Designing a nanobody against EngB

The target was the probable GTP-binding protein EngB from Myxococcota. Its binding site consisted of a short strand and the loops and helices around it.

Target sequence, which may be one domain of the protein: MSRAHPRPKTTFVTSAASPKDFPPPSLPELAVVGRSNVGKSSLINALVGQDGLARTSRTPGRTQLINWFHVEAKPPFHLVDLPGYGYAKVPAGMRDSWKPLIESYLSKRTTLAGVLLLIDVRRGAEVEELDFVPWLAERQVPIVVALTKSDKLAKNKRMLEVTRARQALSLTRDPYAVSVQDGETIEPVWRALIKLVQPA

Starting nanobody: QVQLAETGGGLVQPGGARTLSCAASESIFRKFDMGWYRQAPGKPRELVAEITRDGRTNYGDSLKGRFTISRDNAANTVNLQMNNLAPEDTALYYCNAARELVQVTLEYWGQGTQVTVSS

Modelled complex:
Amino acid sequence: MSRAHPRPKTTFVTSAASPKDFPPPSLPELAVVGRSNVGKSSLINALVGQDGLARTSRTPGRTQLINWFHVEAKPPFHLVDLPGYGYAKVPAGMRDSWKPLIESYLSKRTTLAGVLLLIDVRRGAEVEELDFVPWLAERQVPIVVALTKSDKLAKNKRMLEVTRARQALSLTRDPYAVSVQDGETIEPVWRALIKLVQPA
Amino acid sequence: QVQLAETGGGLVQPGGARTLSCAASESIFRKFDMGWYRQAPGKPRELVAEITRDGRTNYGDSLKGRFTISRDNAANTVNLQMNNLAPEDTALYYCNAARELVQVTLEYWGQGTQVTVSS
Repeated sequence: MSRAHPRPKTTFVTSAASPKDFPPPSLPELAVVGRSNVGKSSLINALVGQDGLARTSRTPGRTQLINWFHVEAKPPFHLVDLPGYGYAKVPAGMRDSWKPLIESYLSKRTTLAGVLLLIDVRRGAEVEELDFVPWLAERQVPIVVALTKSDKLAKNKRMLEVTRARQALSLTRDPYAVSVQDGETIEPVWRALIKLVQPA
Repeated sequence: QVQLAETGGGLVQPGGARTLSCAASESIFRKFDMGWYRQAPGKPRELVAEITRDGRTNYGDSLKGRFTISRDNAANTVNLQMNNLAPEDTALYYCNAARELVQVTLEYWGQGTQVTVSS
């Protein structure tokens, strides 16, 4: 198999709690986003090969920060860990599915090369993702969709959920079904991401 | 709002020639693959010609040699030169722009311009 995932080294660069804290643009950036508890930290660690690197705080309700990591890939890039959304149900009349910090980063960041959107395979796409995907597409932001925790479903049910997510999000290609326990599921996501940071 | 604007349609005698033009914004022109499609009444839409943002061309079957697609970088237009027109070329001609965003394809279509070849 010539497709083994390389798991490049990473180092923490900085964090931001507000747009004024965003570091100066430099390397191409790949942002990772998803609902709280989607398995984002575990997937990041599988992609870049260093356990715990994606952890940002021990505080409950946590990751209210955007975190930049330098990734020693070819080419090098920054991985940008965005805060989870949808942590609690929102009453009617109070919208907070997208945090203002996430929107500010995605709408203004000139070095953004693409977004990895994570969806728990058992939950499927919900209102936030149904709004989010067309919002990014209108801004011509490349979108890679991965269904996390896919090992929790039998293979035939997994394939059904892939089709449901593709149709719900109006994707022209299937989202990736991934499990951090199965590195063969990680490699296609890595290849899609590294393509986005290649020089034009 | 992004729009594609087709011009150049109309009535043409058999054996005649006509150039269609599709104007696009600079951002569309620079980053999208563009093309021409046509649809005659009661028939499916079919590829006429396409040209990538870096200039590679592809033509529908049997149309190469009669039809030529080109980019005009100064005008931000994609042009379709049609020669030796026949009644079977009568159709509504659409400009298309497309860009793949990995698992999403962003596409724009013009409103179409009618080409009618009368006997």

All structures and binding outcomes here were computed, not measured. Residues are numbered sequentially along each chain, with no antibody numbering scheme.

The nanobody began with its CDR3 loop against the target strand I143–V145, between the target loops carrying Q140 and T172. Each step made one or two replacements in the nanobody and was compared with the reference, meaning the best design up to that point.

Step 1. L101M+Q103L was predicted to destabilize the complex severely. Binder L101 had rested against target A137, Q140, V141 and P142, while the Q103 side chain had hydrogen-bonded to the backbone of target V145 and D174. Leucine cannot make those side-chain bonds, but the variant had no reliable binding geometry, and neither replacement could be blamed alone.

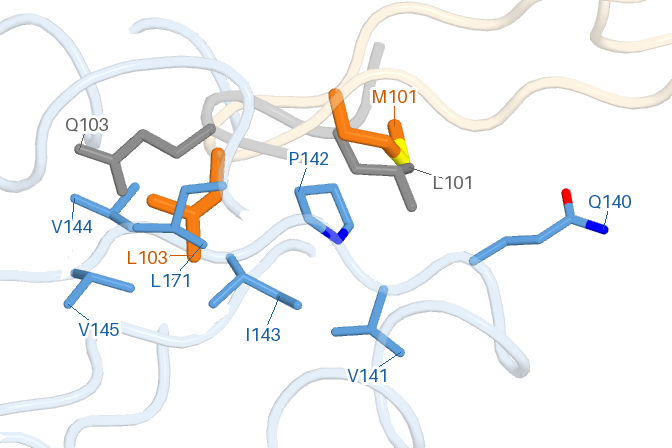
L101M+Q103L laid onto the earlier pose near target Q140–V145 and L171, with old side chains gray, new ones orange and target residues blue. Throughout, dashed lines are the polar contacts of just the one model drawn; the text goes by what most predictions agree on, which may be fewer bonds.

Step 2. Following R99Y+Q103E, the complex showed greatly impaired predicted binding. Binder R99 had hydrogen-bonded to target Q140, and Q103 had lain against target V144, V145, R173 and Y176. The variant could not be placed with confidence. Burying a charged glutamate may have been costly, though the tyrosine could also have contributed.

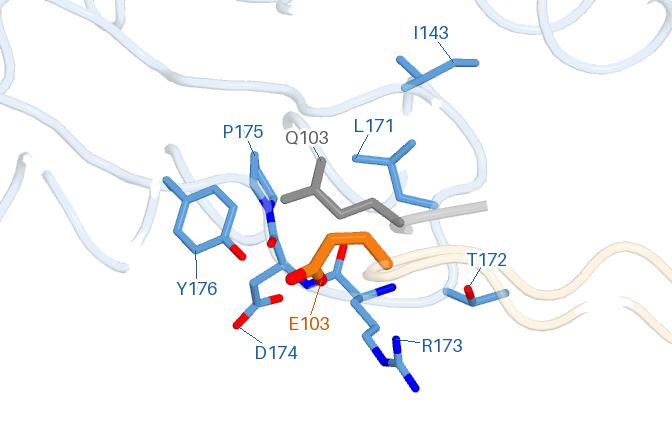
Q103E laid onto the earlier pose, beside target I143 and L171–Y176.

Step 3. Judged against the reference, the Q103M variant's modelled hold on the target was firmer. Methionine kept glutamine's packing partners, added target L171 and P175, and paired its backbone with target I143 as well as T172. Glutamine's side-chain hydrogen bonds disappeared, as did the salt bridge from binder E100 to target R173 and the hydrogen bond from binder T105 to target T172. A flexible nonpolar chain in this largely hydrophobic pocket apparently outweighed those losses. This variant became the reference.

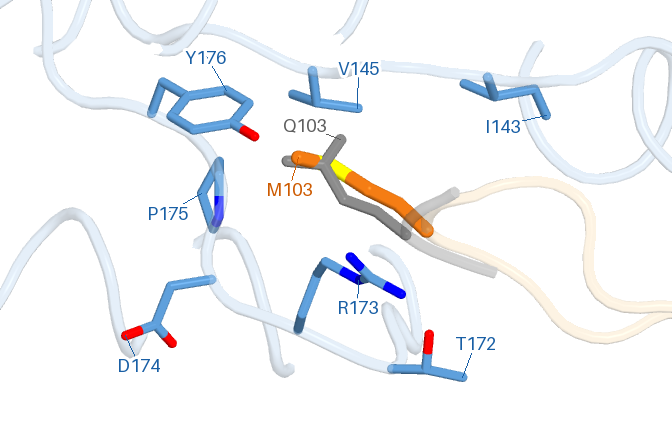
Q103M with target I143, V145 and T172–Y176.

Step 4. The computed outcome of L101N+V102I was a far less stable complex. No dependable pose emerged to compare with binder L101's contacts around target P142, or V102's with target V144. A polar asparagine plausibly suited leucine's mostly nonpolar patch poorly, but its effect was not separated from the isoleucine's.

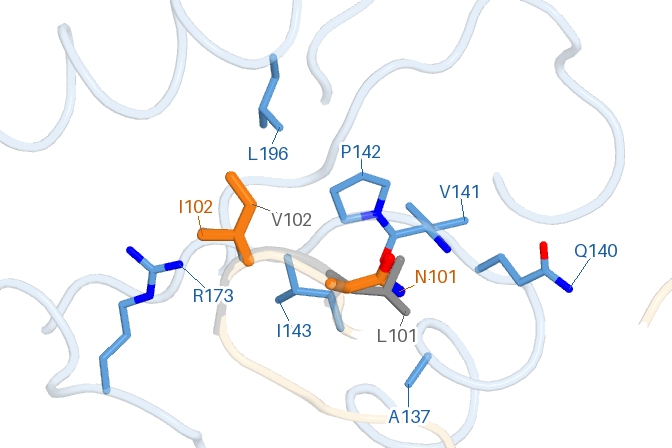
L101N+V102I with target A137, Q140–I143, R173 and L196.

Step 5. Following V102F, predicted binding improved. In the reference, valine's side chain had touched only target V144. Phenylalanine kept that contact and the backbone hydrogen bond to target R173, while its ring spread across R173, Y176, A192 and L196. The larger side chain probably covered hydrophobic surface that valine had left open. V102F was carried forward alongside Q103M.

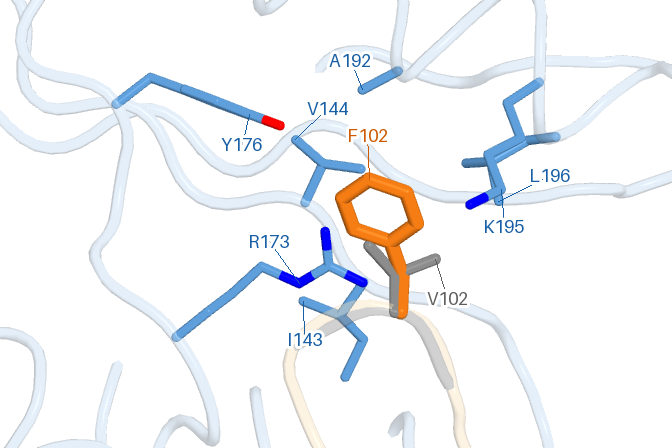
V102F with target V144, R173, Y176, A192, K195 and L196.

Step 6. The R53K variant's modelled hold was about as firm as the reference's. Neither arginine nor lysine at this CDR2 position made lasting contact with the target, which fit the neutral result. The reference stayed as it was.

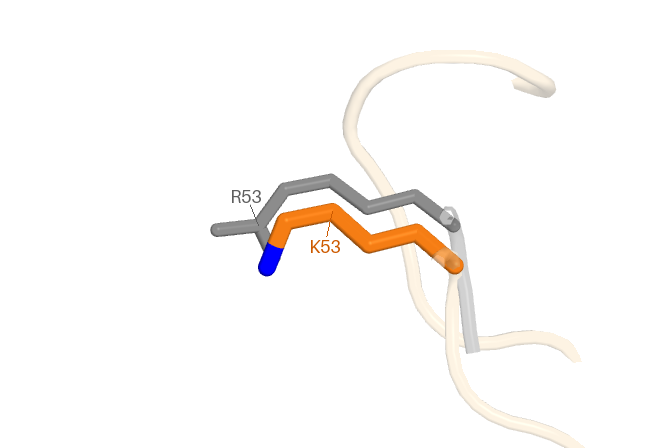
R53K, with no target residue close enough to be drawn.

Step 7. N58S left the predicted stability of the complex essentially unchanged. This CDR2 position also lacked a consistent target partner before and after. Elsewhere, binder Y108 gained a hydrogen bond to target E138, with no evident benefit. The replacement was not kept.

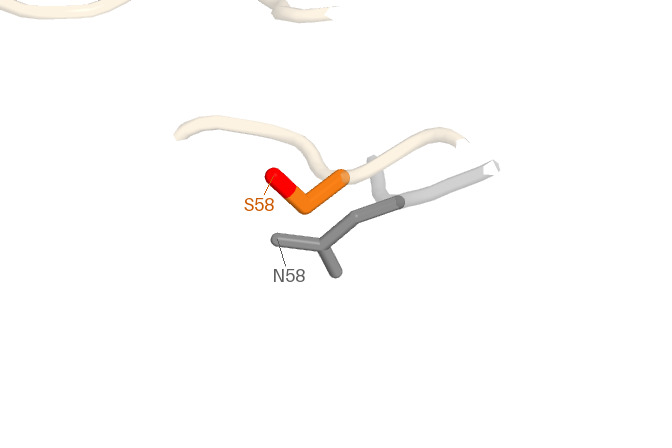
N58S, with no target residue within drawing range.

Step 8. Following R53K+R99L, the complex showed improved predicted binding. Binder K53 still had no stable contact, while position 99 traded its hydrogen bond to target Q140 for packing against the same residue. Binder K31 now hydrogen-bonded to Q140, and binder Y108 to target E138. Since R53K alone had been neutral, R99L was the likely source of the gain, perhaps because leucine covered Q140 while K31 satisfied its polar end. Both replacements entered the reference.

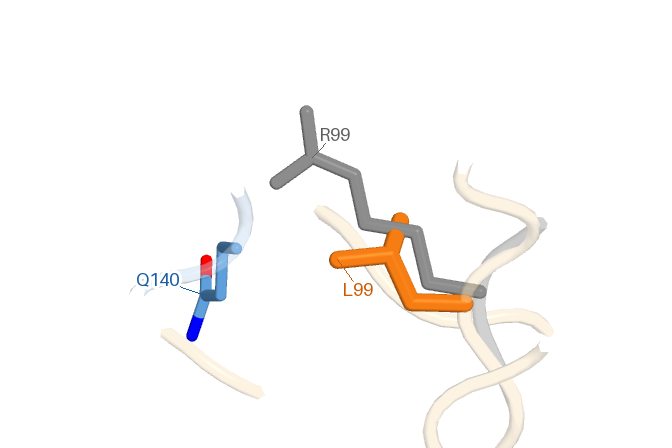
R99L beside target Q140.

Step 9. Against the new reference, the M103K variant's computed hold was far looser. Methionine had nestled among target V144, V145, L171, R173, P175 and Y176, whereas the lysine variant found no convincing placement. The two side chains are similarly long and flexible, so the likely problem was a positive charge in a nonpolar pocket next to R173.

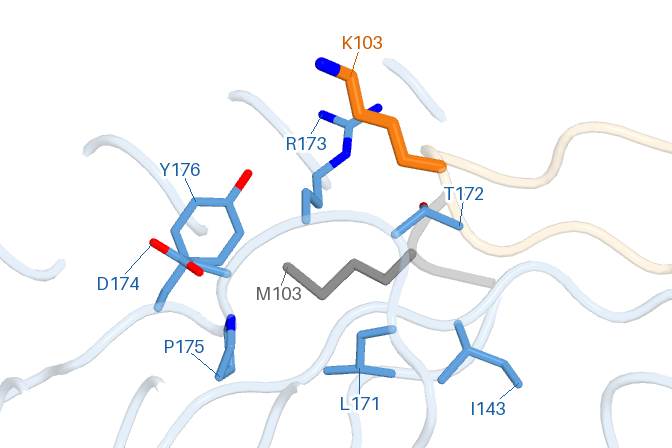
M103K laid onto the earlier pose, beside target I143 and L171–Y176.

Step 10. L101T was predicted to destabilize the complex sharply. Leucine had spanned target A137 and Q140–P142 while its backbone bonded to target I143. With threonine, the binding geometry became uncertain. Being shorter, more polar and branched close to the backbone, threonine probably could not cover the same patch.

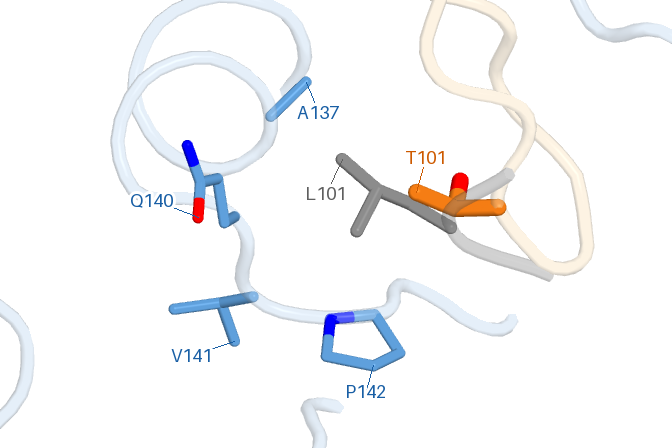
L101T with target A137 and Q140–P142.

Step 11. Following F32H, predicted binding was impaired. This CDR1 phenylalanine had leaned on target Q140, but histidine only grazed it, and the hydrogen bond from binder Y108 to target E138 was lost. The smaller, more polar ring seemed to give this edge of the interface less support, and F32 stayed.

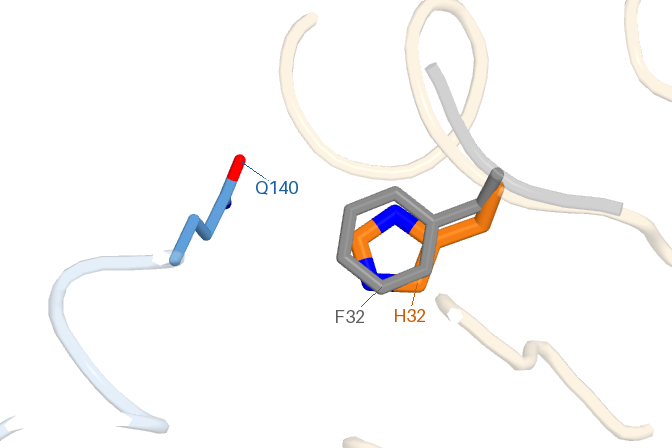
F32H beside target Q140.

Step 12. The L101K variant's modelled grip was much looser than the reference's. Lysine still lay along target Q140, V141 and P142, but lost the contact with A137 and the backbone bond to I143. Binder F32 also came away from target Q140, and binder F102 from target L196. New contacts, including a salt bridge from binder E100 to target R173, did not compensate. The charge may have shifted the loop out of its favored position.

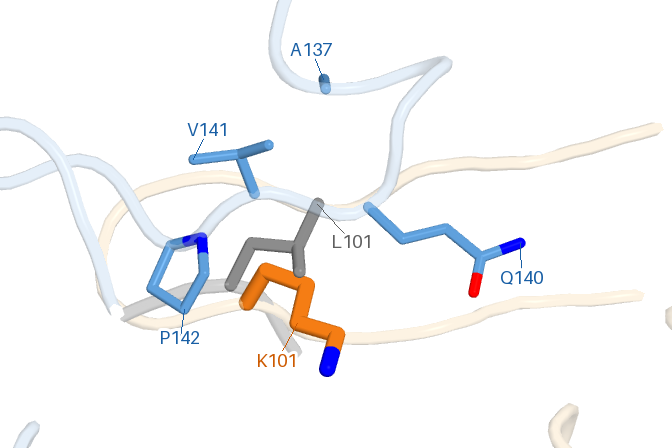
L101K with target A137 and Q140–P142.

Step 13. The computed outcome of M103Y was a strongly destabilized complex. Yet tyrosine retained all of methionine's partners, added packing against target I143 and hydrogen-bonded to the backbone of target D174. Binder F102 even gained a backbone bond to target T172. The contacts did not explain this result, although the rigid ring may have strained the fit.

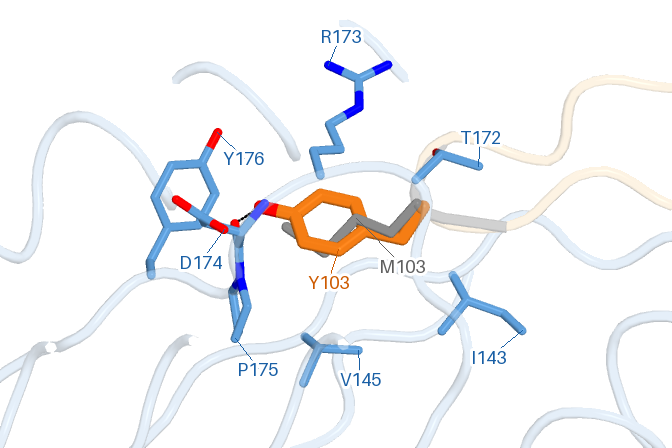
M103Y with target I143, V145 and T172–Y176.

Step 14. Following L99S+F102L, predicted binding was severely impaired. Binder L99 had covered target Q140, and F102 had stretched from target V144 to A192 and L196. The variant gave no trustworthy pose. Both replacements shrank nonpolar side chains, so lost packing was a reasonable explanation, but their individual shares were unknown.

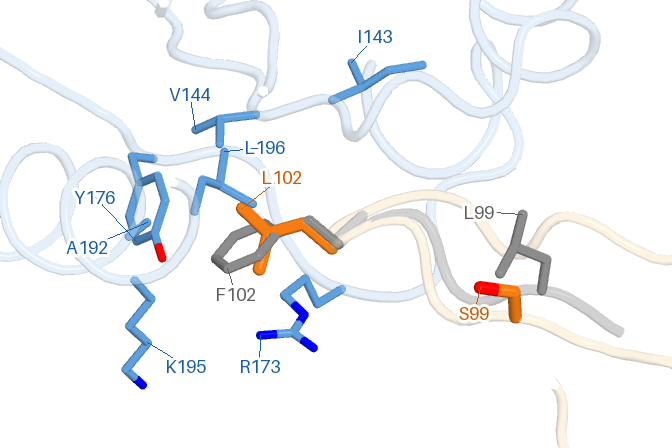
L99S+F102L with target V144, R173, Y176, A192 and L196.

Step 15. Judged against the reference, the L101W variant's expected hold was far looser. Leucine's fit against target A137 and Q140–P142 gave way to no well-defined arrangement. Tryptophan is hydrophobic but much bulkier. Together with the threonine and lysine results, this suggested that the patch selected for size and shape as well as nonpolar character.

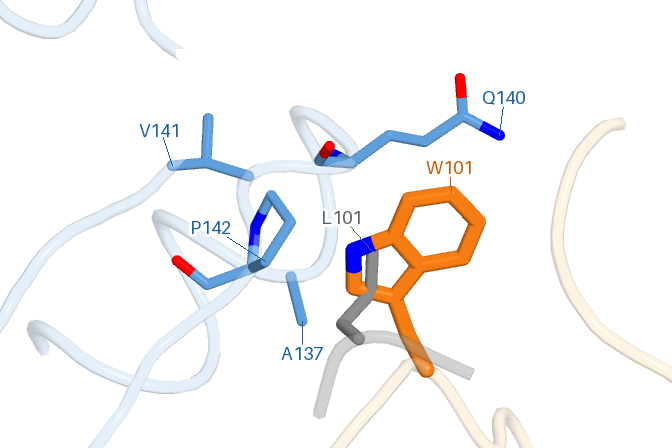
L101W with target A137 and Q140–P142.

The best design overall came from step 8 and carried R53K+R99L+V102F+Q103M. It was predicted to bind far better than the starting nanobody, and its interface was modelled with confidence.

Final nanobody: QVQLAETGGGLVQPGGARTLSCAASESIFRKFDMGWYRQAPGKPRELVAEITKDGRTNYGDSLKGRFTISRDNAANTVNLQMNNLAPEDTALYYCNAALELFMVTLEYWGQGTQVTVSS

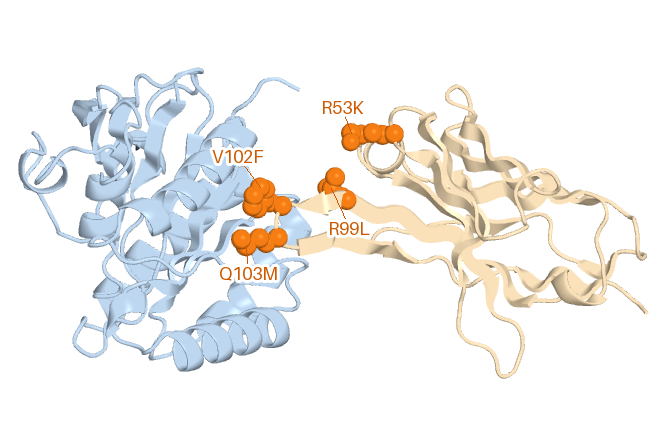
The whole final complex, with the target pale blue, the binder pale orange and side chains that differ from the start as orange spheres.

For this face of EngB, the predictions favored a hydrophobic CDR3 stretch whose backbone hydrogen-bonded to target I143, T172 and R173. Binder positions 101 to 103 carried the interface. Position 101 did best with leucine against target A137 and Q140–P142. Position 102 favored a phenylalanine that reached target Y176, A192 and L196, and position 103 a flexible, uncharged methionine beside target V145, L171 and P175. At the rim, the preferred arrangement surrounded target Q140 with nonpolar binder F32 and L99, plus a hydrogen bond from K31.

The predictions argued against threonine, lysine or tryptophan at binder position 101, lysine or tyrosine at 103, and histidine at 32. The single CDR2 replacements at 53 and 58 made little difference. Extra hydrogen bonds and salt bridges were no guarantee of better predicted binding, which more often followed nonpolar side chains sized to fit the target's surface.